The target was the phage ABA sandwich domain-containing protein.

Target sequence: MTEQQIIKTLATEVMGWRWIYHVELDLWGWHSPDEFRKGWNPLENIADAWMIVEKFKNGDPILRAKFAVLLPVIIYEIEPKDICKAAMKVVAEHYGN

Starting antibody Fv, with its heavy (HC) and light (LC) chains each numbered sequentially: VH: QVQLVQSGAEVKKPGSSVKVSCKASGGSISSLAISWVRQAPGQGLEWMGWILQKYGLKNYAQKFQGRVIITADESSNTAYMELNSLKSEDTAVYYCAKLEHEEYGGYVQMEPGLLDIWGQGTMVTVSS VL: DIVLTQTPLSLPVSLGDQASISCRSSQSLLDSNGETFLHWYLQKPGQSPKLLIYKVSNRFSGVPDRFSGSGSGTDFTLKISRVEAEDLGVYFCSQGDEDGTVTFGAGTKLELK

Co-folded model of the target and the binder:
């Protein structure tokens, strides 16, 4: 998968966001009922990646547990790509089958 | 009711280009998202790209990137698909189809994969 | 990339039979909002494709109620309760993304025995 495909999968399958065109800003971005977000990159930006962590934290307890065990144990060793990789693995195991 | 009427069949030589037209009636071409899909003889459907001229939006399938040019002309109410550097493998029926989209609150949202109105098709034969 | 696998590729029937056509996705098509953008088209001989079913189970305008769609995740089914002559042709499943990209299955030809 390319990085763009990973970001798209995480935005749609984990965050439940829709890819939408914003007329006034003249650009594409991610839309939820309350927000429009451009340039979301959880592979490189820890704040963006942490939105994935929060989504699992507040979601289904089984998926939360599956996600948590895939992360590095030591908190300061957790990188944006570790979060994305764990999330992608949960998506593949839960939705792909 | 929106209707899409395409140009007639064409016979082309390898290495040349073809430009297929898709004329809309019952609506403005600029306000329609027009998608292009082809079908080789006895084969399935293959998406090529789309245009929504009102906002200057286009998207091309990676396979055709660099060979396909999709445009729309408001004055003739017609969309065009141009395919360059033709090969025998490009022999197919070429369809235009309306891709559903919604406009609201300063946003444009494509309805994923929803092609509700199709043109009659244009046969393009590439032979030496 | 998402691959849609249709089975069977050819489905011989007699008029009045039930028919069942399968479409399987290489990845789940269920998003976290509960939406699934899986559609069905019918291409009658010599004609362009026409939309039949959208979002798994919704019949498009003018489609007879003998057509029904079902499924979730990776497995989807189109059923025809009583096949009529006008139902013969090739059935395609499709899926799409919000950037307007479209993927089609290879098709299932519904034909007389």
């Amino acid at each position: 998968m390319t990085e763009q495909q990973i970001i798209k999968t995480l935005a749609t399958e984990v965050m439940g966001w829709r890819w939408i065109y914003h007329v006034e800003l003249d650009l594409w971005g991610w839309h939820s009922p309350d927000e429009f977000r451009k340039g979301w990159n959880p592979l490189e930006n820890i704040a963006d990646a942490w939105m994935i962590v929060e989504k699992f934290k507040n979601g289904d307890p089984i998926l939360r547990a599956k996600f948590a065990v895939l992360l590095p144990v030591i908190i300061y060793e957790i990188e944006p790509k570790d979060i994305c990789k764990a999330a992608m693995k949960v998506v593949a195991e839960h939705y792909g089958n | 009711q929106v209707q899409l009427v395409q140009s007639g069949a064409e016979v082309k030589k390898p290495g040349s280009s073809v430009k297929v037209s898709c004329k809309a009636s019952g609506g403005s071409i600029s306000s329609l998202a027009i998608s292009w899909v082809r079908q080789a003889p006895g084969q399935g459907l293959e998406w090529m790209g789309w245009i929504l001229q009102k906002y200057g939006l286009k998207n091309y399938a990676q396979k055709f990137q660099g060979r396909v040019i999709i445009t729309a002309d408001e004055s003739s109410n017609t969309a065009y698909m141009e395919l360059n550097s033709l090969k025998s493998e490009d022999t197919a029926v070429y369809y235009c189809a309306k891709l559903e989209h919604e406009e609201y609150g300063g946003y444009v949202q494509m309805e994923p994969g929803l092609l509700d109105i199709w043109g009659q098709g244009t046969m393009v034969t590439v032979s030496s | 990339d998402i691959v849609l696998t249709q089975t069977p590729l050819s489905l011989p029937v007699s008029l009045g039979d039930q028919a069942s056509i399968s479409c399987r996705s290489s990845q789940s098509l269920l998003d976290s909002n509960g939406e699934t953008f899986l559609h069905w088209y019918l291409q009658k001989p010599g004609q362009s494709p026409k939309l039949l079913i959208y979002k798994v189970s919704n019949r498009f305008s003018g489609v007879p109620d003998r057509f029904s769609g079902s499924g979730s995740g990776t497995d989807f089914t189109l059923k025809i309760s009583r096949v009529e002559a006008e139902d013969l042709g090739v059935y395609f499943c499709s899926q799409g993304d919000e950037d307007g990209t479209v993927t089609f299955g290879a098709g299932t030809k519904l034909e007389l025995k």

Every structure and effect on binding here came from computation, not experiment.

The first variant, with arginine in place of LC Ser28 and proline in place of LC Ser32, was predicted to perform far better than the starting design. The arginine gave up a hydrogen bond to the backbone of target Tyr95 but formed a salt bridge with Glu13. The proline traded hydrogen bonds to target Thr12 and Gly16 for contact with Arg18. Both were carried forward, their separate contributions unresolved.

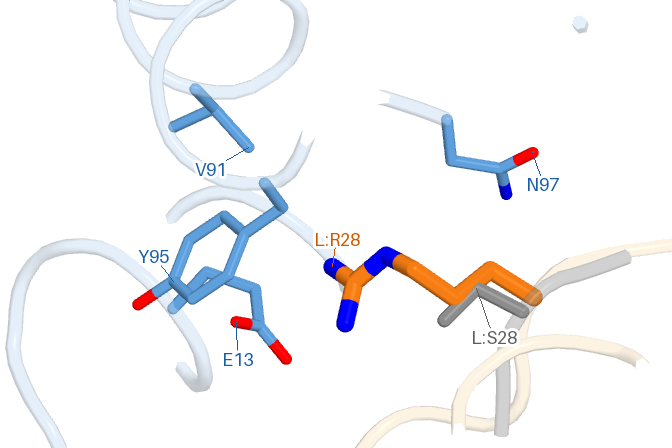
Arginine (orange) in place of LC Ser28 (gray, overlaid on the new pose), with target Glu13, Tyr95 and Asn97 (blue). Dashes in these pictures mark polar contacts in a single prediction; the text goes by what most predictions agree on, which may be fewer bonds.

With serine in place of LC Arg28 and leucine in place of LC Glu98, the next variant was expected to associate far less readily than the best design so far. It could not be placed reliably on the target. The original side chains had formed salt bridges with target Glu13 and Arg18, which neutral replacements could not supply.

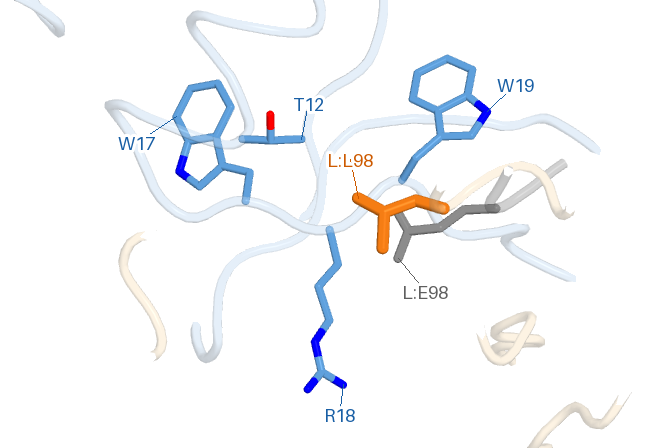
Leucine in place of LC Glu98, near target Arg18 and Trp19.

Histidine in place of LC Asp31, with tyrosine in place of LC Asn33, appeared to leave predicted binding about the same. The histidine removed a negative charge near the acidic target Glu13, and the tyrosine added a hydrogen bond to the backbone of target His31. These favorable-looking changes brought no clear gain, and the pair was not kept.

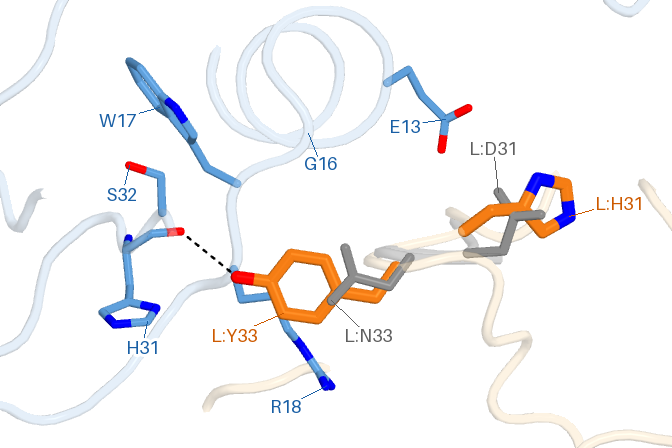
Tyrosine in place of LC Asn33 and histidine in place of LC Asp31, near target Glu13, Arg18 and His31.

A variant with valine in place of HC Leu57 and serine in place of HC Tyr107 was predicted to perform worse than the best design so far. The tyrosine had spread across target Ile20, His22, His31 and Phe36, whereas the small serine reached only Ile20. That loss may have outweighed the valine's new contact with target Trp28.

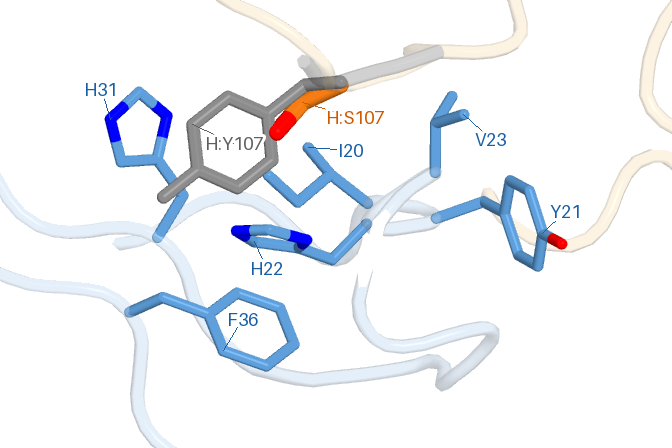
Serine in place of HC Tyr107, near target Ile20, His22, His31 and Phe36.

Isoleucine in place of HC Tyr107, with valine in place of HC Gln109, gave much less ready association in the model. The isoleucine fell short of target Phe36, and the valine lost Arg18. Hydrophobic character alone seemed a poor substitute for reach.

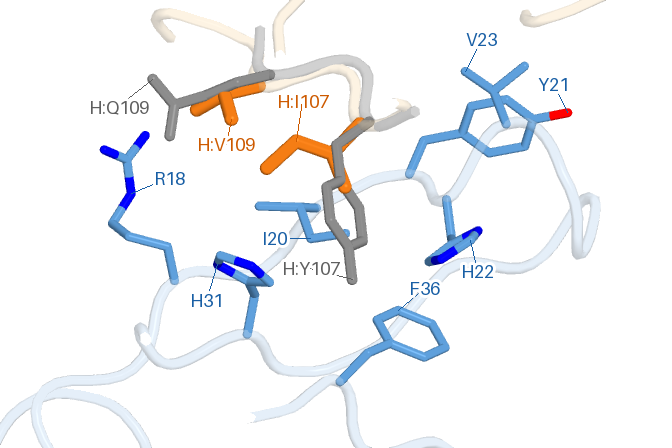
Isoleucine in place of HC Tyr107 and valine in place of HC Gln109, near target Arg18, Ile20 and Phe36.

Lysine in place of HC Tyr55, with valine in place of LC Arg28, appeared to impair predicted binding severely. No dependable pose emerged. Losing the ring against target Tyr21 and Val23, the charge beside Glu13, or both could have been responsible.

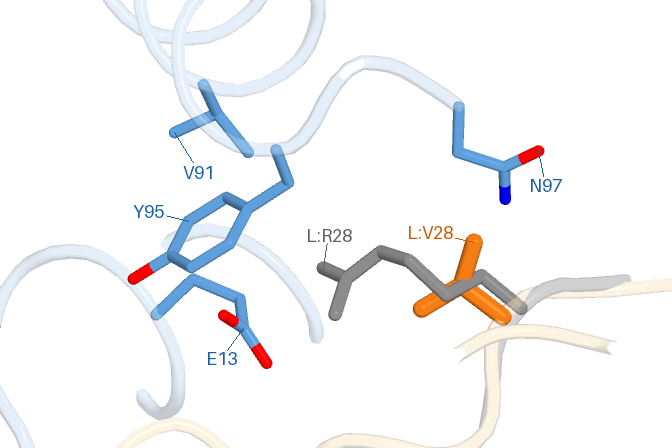
Valine in place of LC Arg28, overlaid on the earlier pose near target Glu13 and Tyr95.

The variant with only phenylalanine in place of HC Leu57 was computed to perform worse than the best design so far. The ring kept target Tyr21 and added Trp28, while LC Glu35 gained a salt bridge with target Arg18. These contacts did not explain the decline.

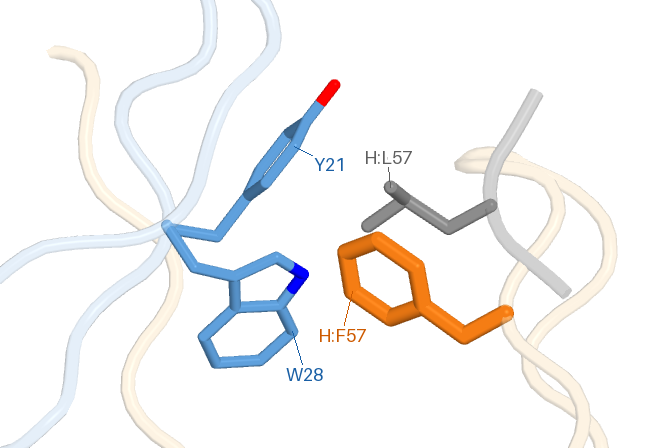
Phenylalanine in place of HC Leu57, near target Tyr21 and Trp28.

Phenylalanine in place of HC Leu57, now with histidine in place of HC Tyr107, was expected to make association far less favorable. The smaller histidine ring missed target Phe36, and LC Glu98 lost its hydrogen bond to target Trp19. The drop exceeded that for phenylalanine alone, suggesting that the histidine carried its own cost.

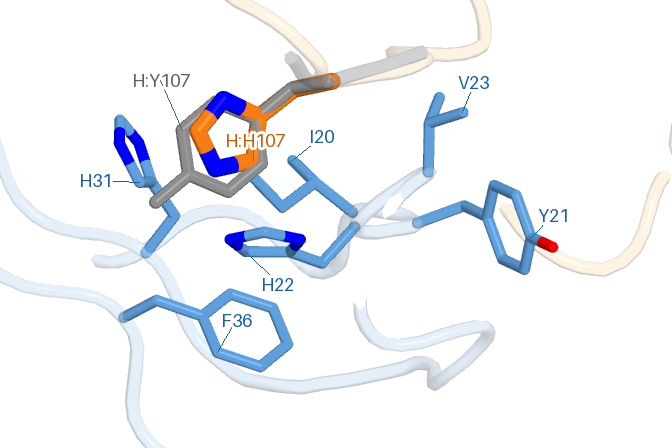
Histidine in place of HC Tyr107, near target Ile20, His22, His31 and Phe36.

Tyrosine in place of LC Gln27, with histidine in place of LC Asp31, appeared to improve predicted binding. The glutamine had only grazed the target, whereas the tyrosine rested against its Met1 and Asn97. The histidine met target Arg18 and removed the likely repulsion from Glu13. Neither could be credited alone, and both joined the best design so far.

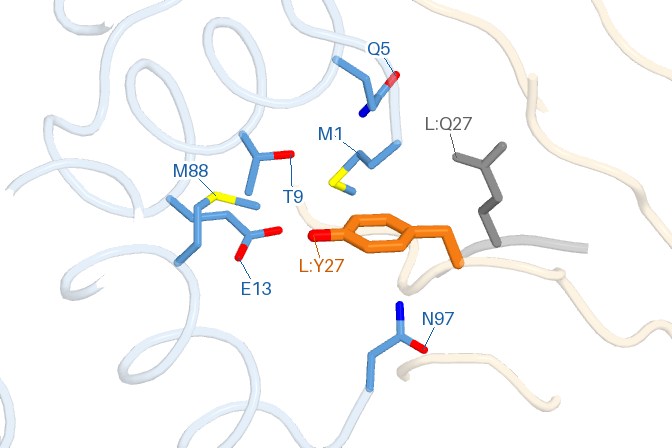
Tyrosine in place of LC Gln27, near target Met1, Gln5 and Asn97.

The variant with alanine in place of LC Pro32 was predicted to perform better still and was carried forward. The proline had touched target Thr12, Gly16 and Arg18. The alanine settled against Glu13 and Val14 and formed a backbone-to-backbone hydrogen bond with Thr12. Proline lacks a backbone NH, so restoring that donor plausibly helped the loop fit the end of this target helix.

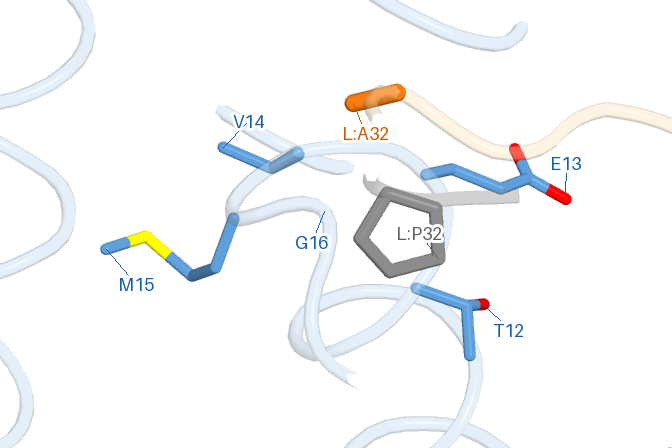
Alanine in place of LC Pro32, overlaid on the new pose near target Thr12, Glu13 and Val14.

With leucine in place of HC Tyr107 and tyrosine in place of LC Asn33, the antibody was expected to associate less readily than the best design so far. The leucine failed to reach target Phe36, and the new tyrosine contacted Arg18 where asparagine had touched Gly16. The missing Phe36 contact was again a plausible cause.

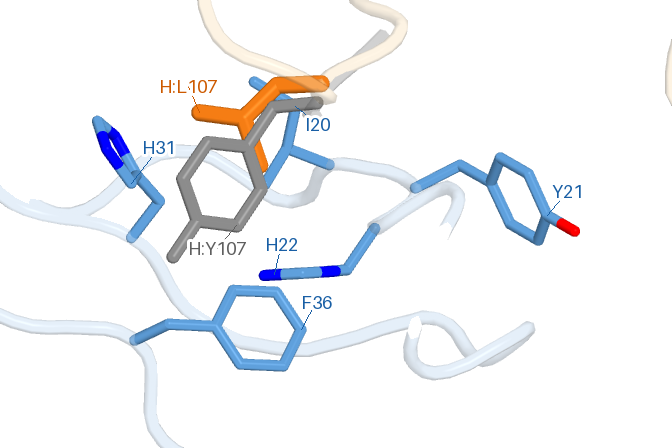
Leucine in place of HC Tyr107, near target Ile20, His22, His31 and Phe36.

Serine in place of LC Arg28, with proline in place of LC Glu98, appeared to weaken predicted binding greatly. Their salt bridges to target Glu13 and Arg18 disappeared, as did their hydrogen bonds to the backbones of Gly96 and Trp19. The proline's contact with target Trp30 and a new bridge from HC Glu111 to target Arg18 apparently could not compensate.

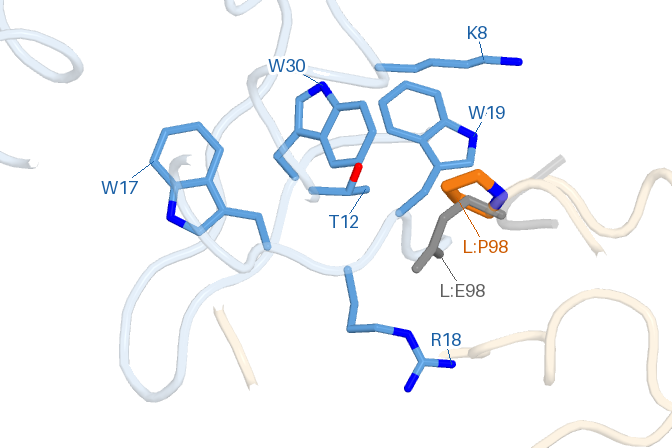
Proline in place of LC Glu98, near target Arg18, Trp19 and Trp30.

A variant with phenylalanine in place of HC Tyr55 and glycine in place of LC Tyr27 was computed to perform far worse than the best design so far. The phenylalanine kept target Val23 but lost Tyr21, and the glycine left Asn97 without making any lasting contact. Either loss could have mattered.

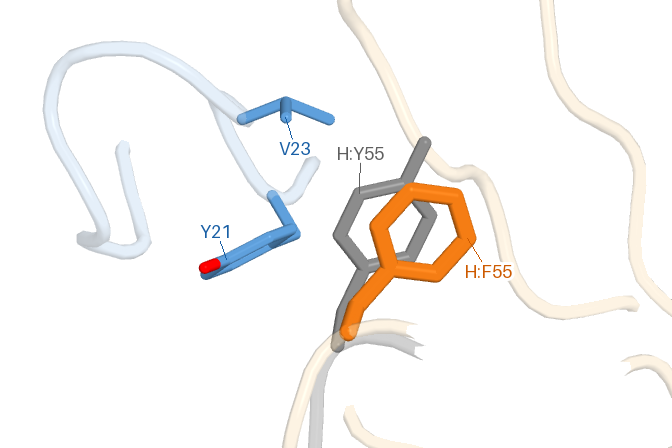
Phenylalanine in place of HC Tyr55, near target Tyr21 and Val23.

Serine in place of LC Arg28, on its own, made modelled association less favorable. The serine touched target Tyr95 and made a backbone hydrogen bond to Asn97, but lost the Glu13 salt bridge and the Val91 contact. This isolated the arginine's value, which probably came from both its charge and its length.

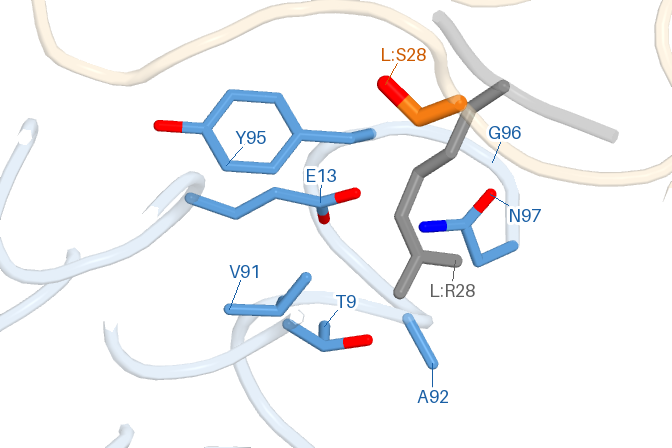
Serine in place of LC Arg28, near target Glu13, Val91, Tyr95 and Asn97.

Aspartate in place of LC His31, with proline in place of LC Glu98, appeared to impair predicted binding sharply. The histidine had nestled among target Thr12, Gly16, Trp17 and Arg18, while the aspartate offered only a salt bridge to Arg18. The proline retained only its contact with target Trp19. Pairing with Arg18 from another position seemed unable to replace the surrounding fit.

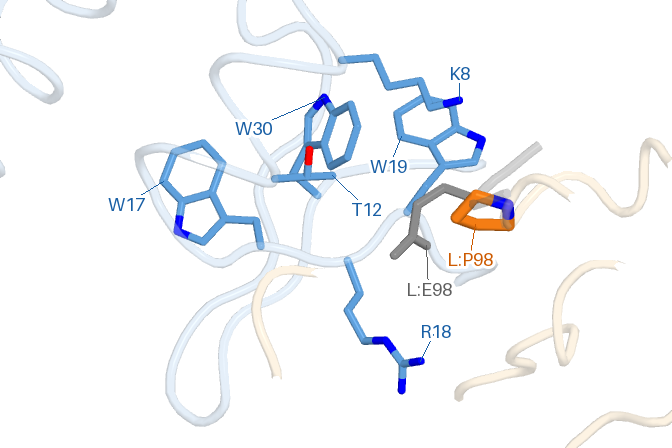
Proline in place of LC Glu98, near target Thr12, Arg18 and Trp19.

The variant with isoleucine in place of HC Val108 and serine in place of LC Arg28 was predicted to perform far worse than the best design so far. The isoleucine kept the backbone hydrogen bond to target Tyr21 and added Val23, but HC Trp50 and HC Tyr55 lost contact with target Trp28 and Tyr21, respectively. Since the serine alone had cost less, the extra bulk may have disturbed the neighboring packing.

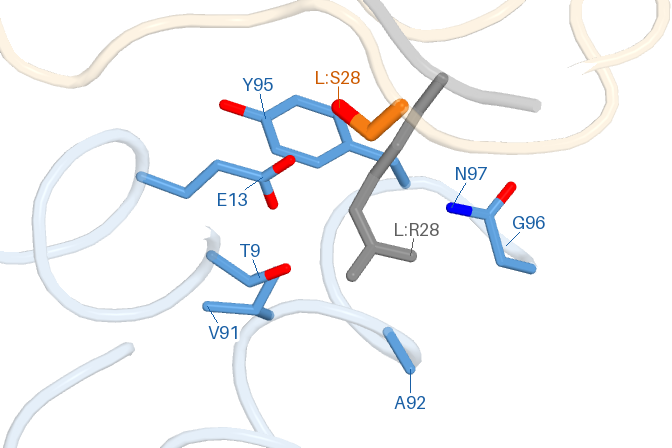
Serine in place of LC Arg28, near target Glu13, Val91 and Tyr95.

With serine in place of HC Tyr107 and tyrosine in place of LC His31, the antibody was expected to associate less readily than the best design so far. The serine only brushed the target strand around Ile20, and the tyrosine merely skimmed target Thr12, losing histidine's hydrogen bond to Trp17. Both positions had given up broad contact, so either might have contributed.

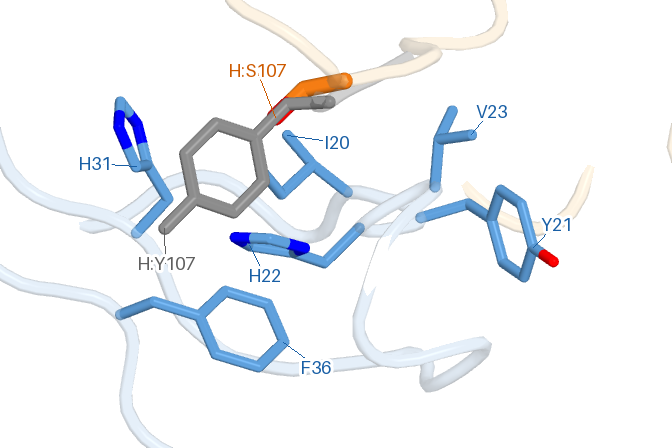
Serine in place of HC Tyr107, near target Ile20, His22, His31 and Phe36.

The best design overall carried LC Tyr27, LC Arg28, LC His31 and LC Ala32, all in the first light-chain binding loop, and was predicted to bind far better than the starting design.

Final sequences: VH: QVQLVQSGAEVKKPGSSVKVSCKASGGSISSLAISWVRQAPGQGLEWMGWILQKYGLKNYAQKFQGRVIITADESSNTAYMELNSLKSEDTAVYYCAKLEHEEYGGYVQMEPGLLDIWGQGTMVTVSS VL: DIVLTQTPLSLPVSLGDQASISCRSSYRLLHANGETFLHWYLQKPGQSPKLLIYKVSNRFSGVPDRFSGSGSGTDFTLKISRVEAEDLGVYFCSQGDEDGTVTFGAGTKLELK

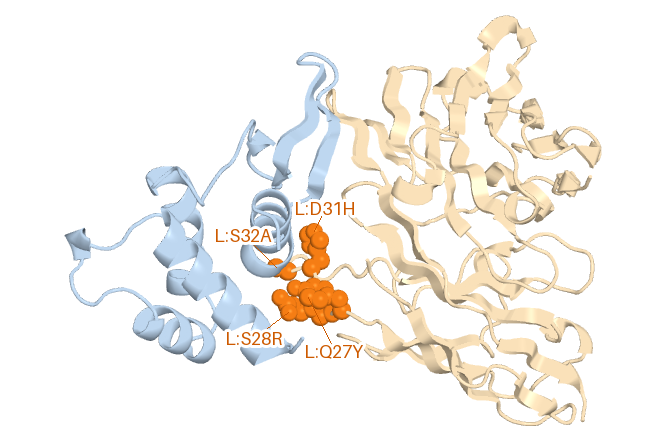
The final complex, with the target pale blue, the antibody pale orange and the substituted side chains as orange spheres.

Along the target's strands, the predictions favored a large aromatic side chain at HC 107. Every variant lacking that tyrosine lost target Phe36 and fared worse, although each also carried another substitution. HC Gly106 and HC Val108 supplied backbone hydrogen bonds to target Val23 and Tyr21, while HC Trp50, HC Tyr55 and HC Leu57 covered target Tyr21, Val23 and Trp28.

Around the target's helices and adjoining loops, the predictions favored a long, positive side chain at LC 28 for target Glu13, and alanine over proline at LC 32. With less certainty, they favored tyrosine at LC 27, histidine at LC 31 and glutamate at LC 98 to engage target Arg18 and Trp19. LC Asp97 and LC Asp99 paired with target Lys8 but were never varied. The predictions argued against removing the charges at LC 28 and LC 98, shrinking HC Tyr107, replacing HC Tyr55, or adding bulk at HC 57 or HC 108, even when the larger residue made new contacts.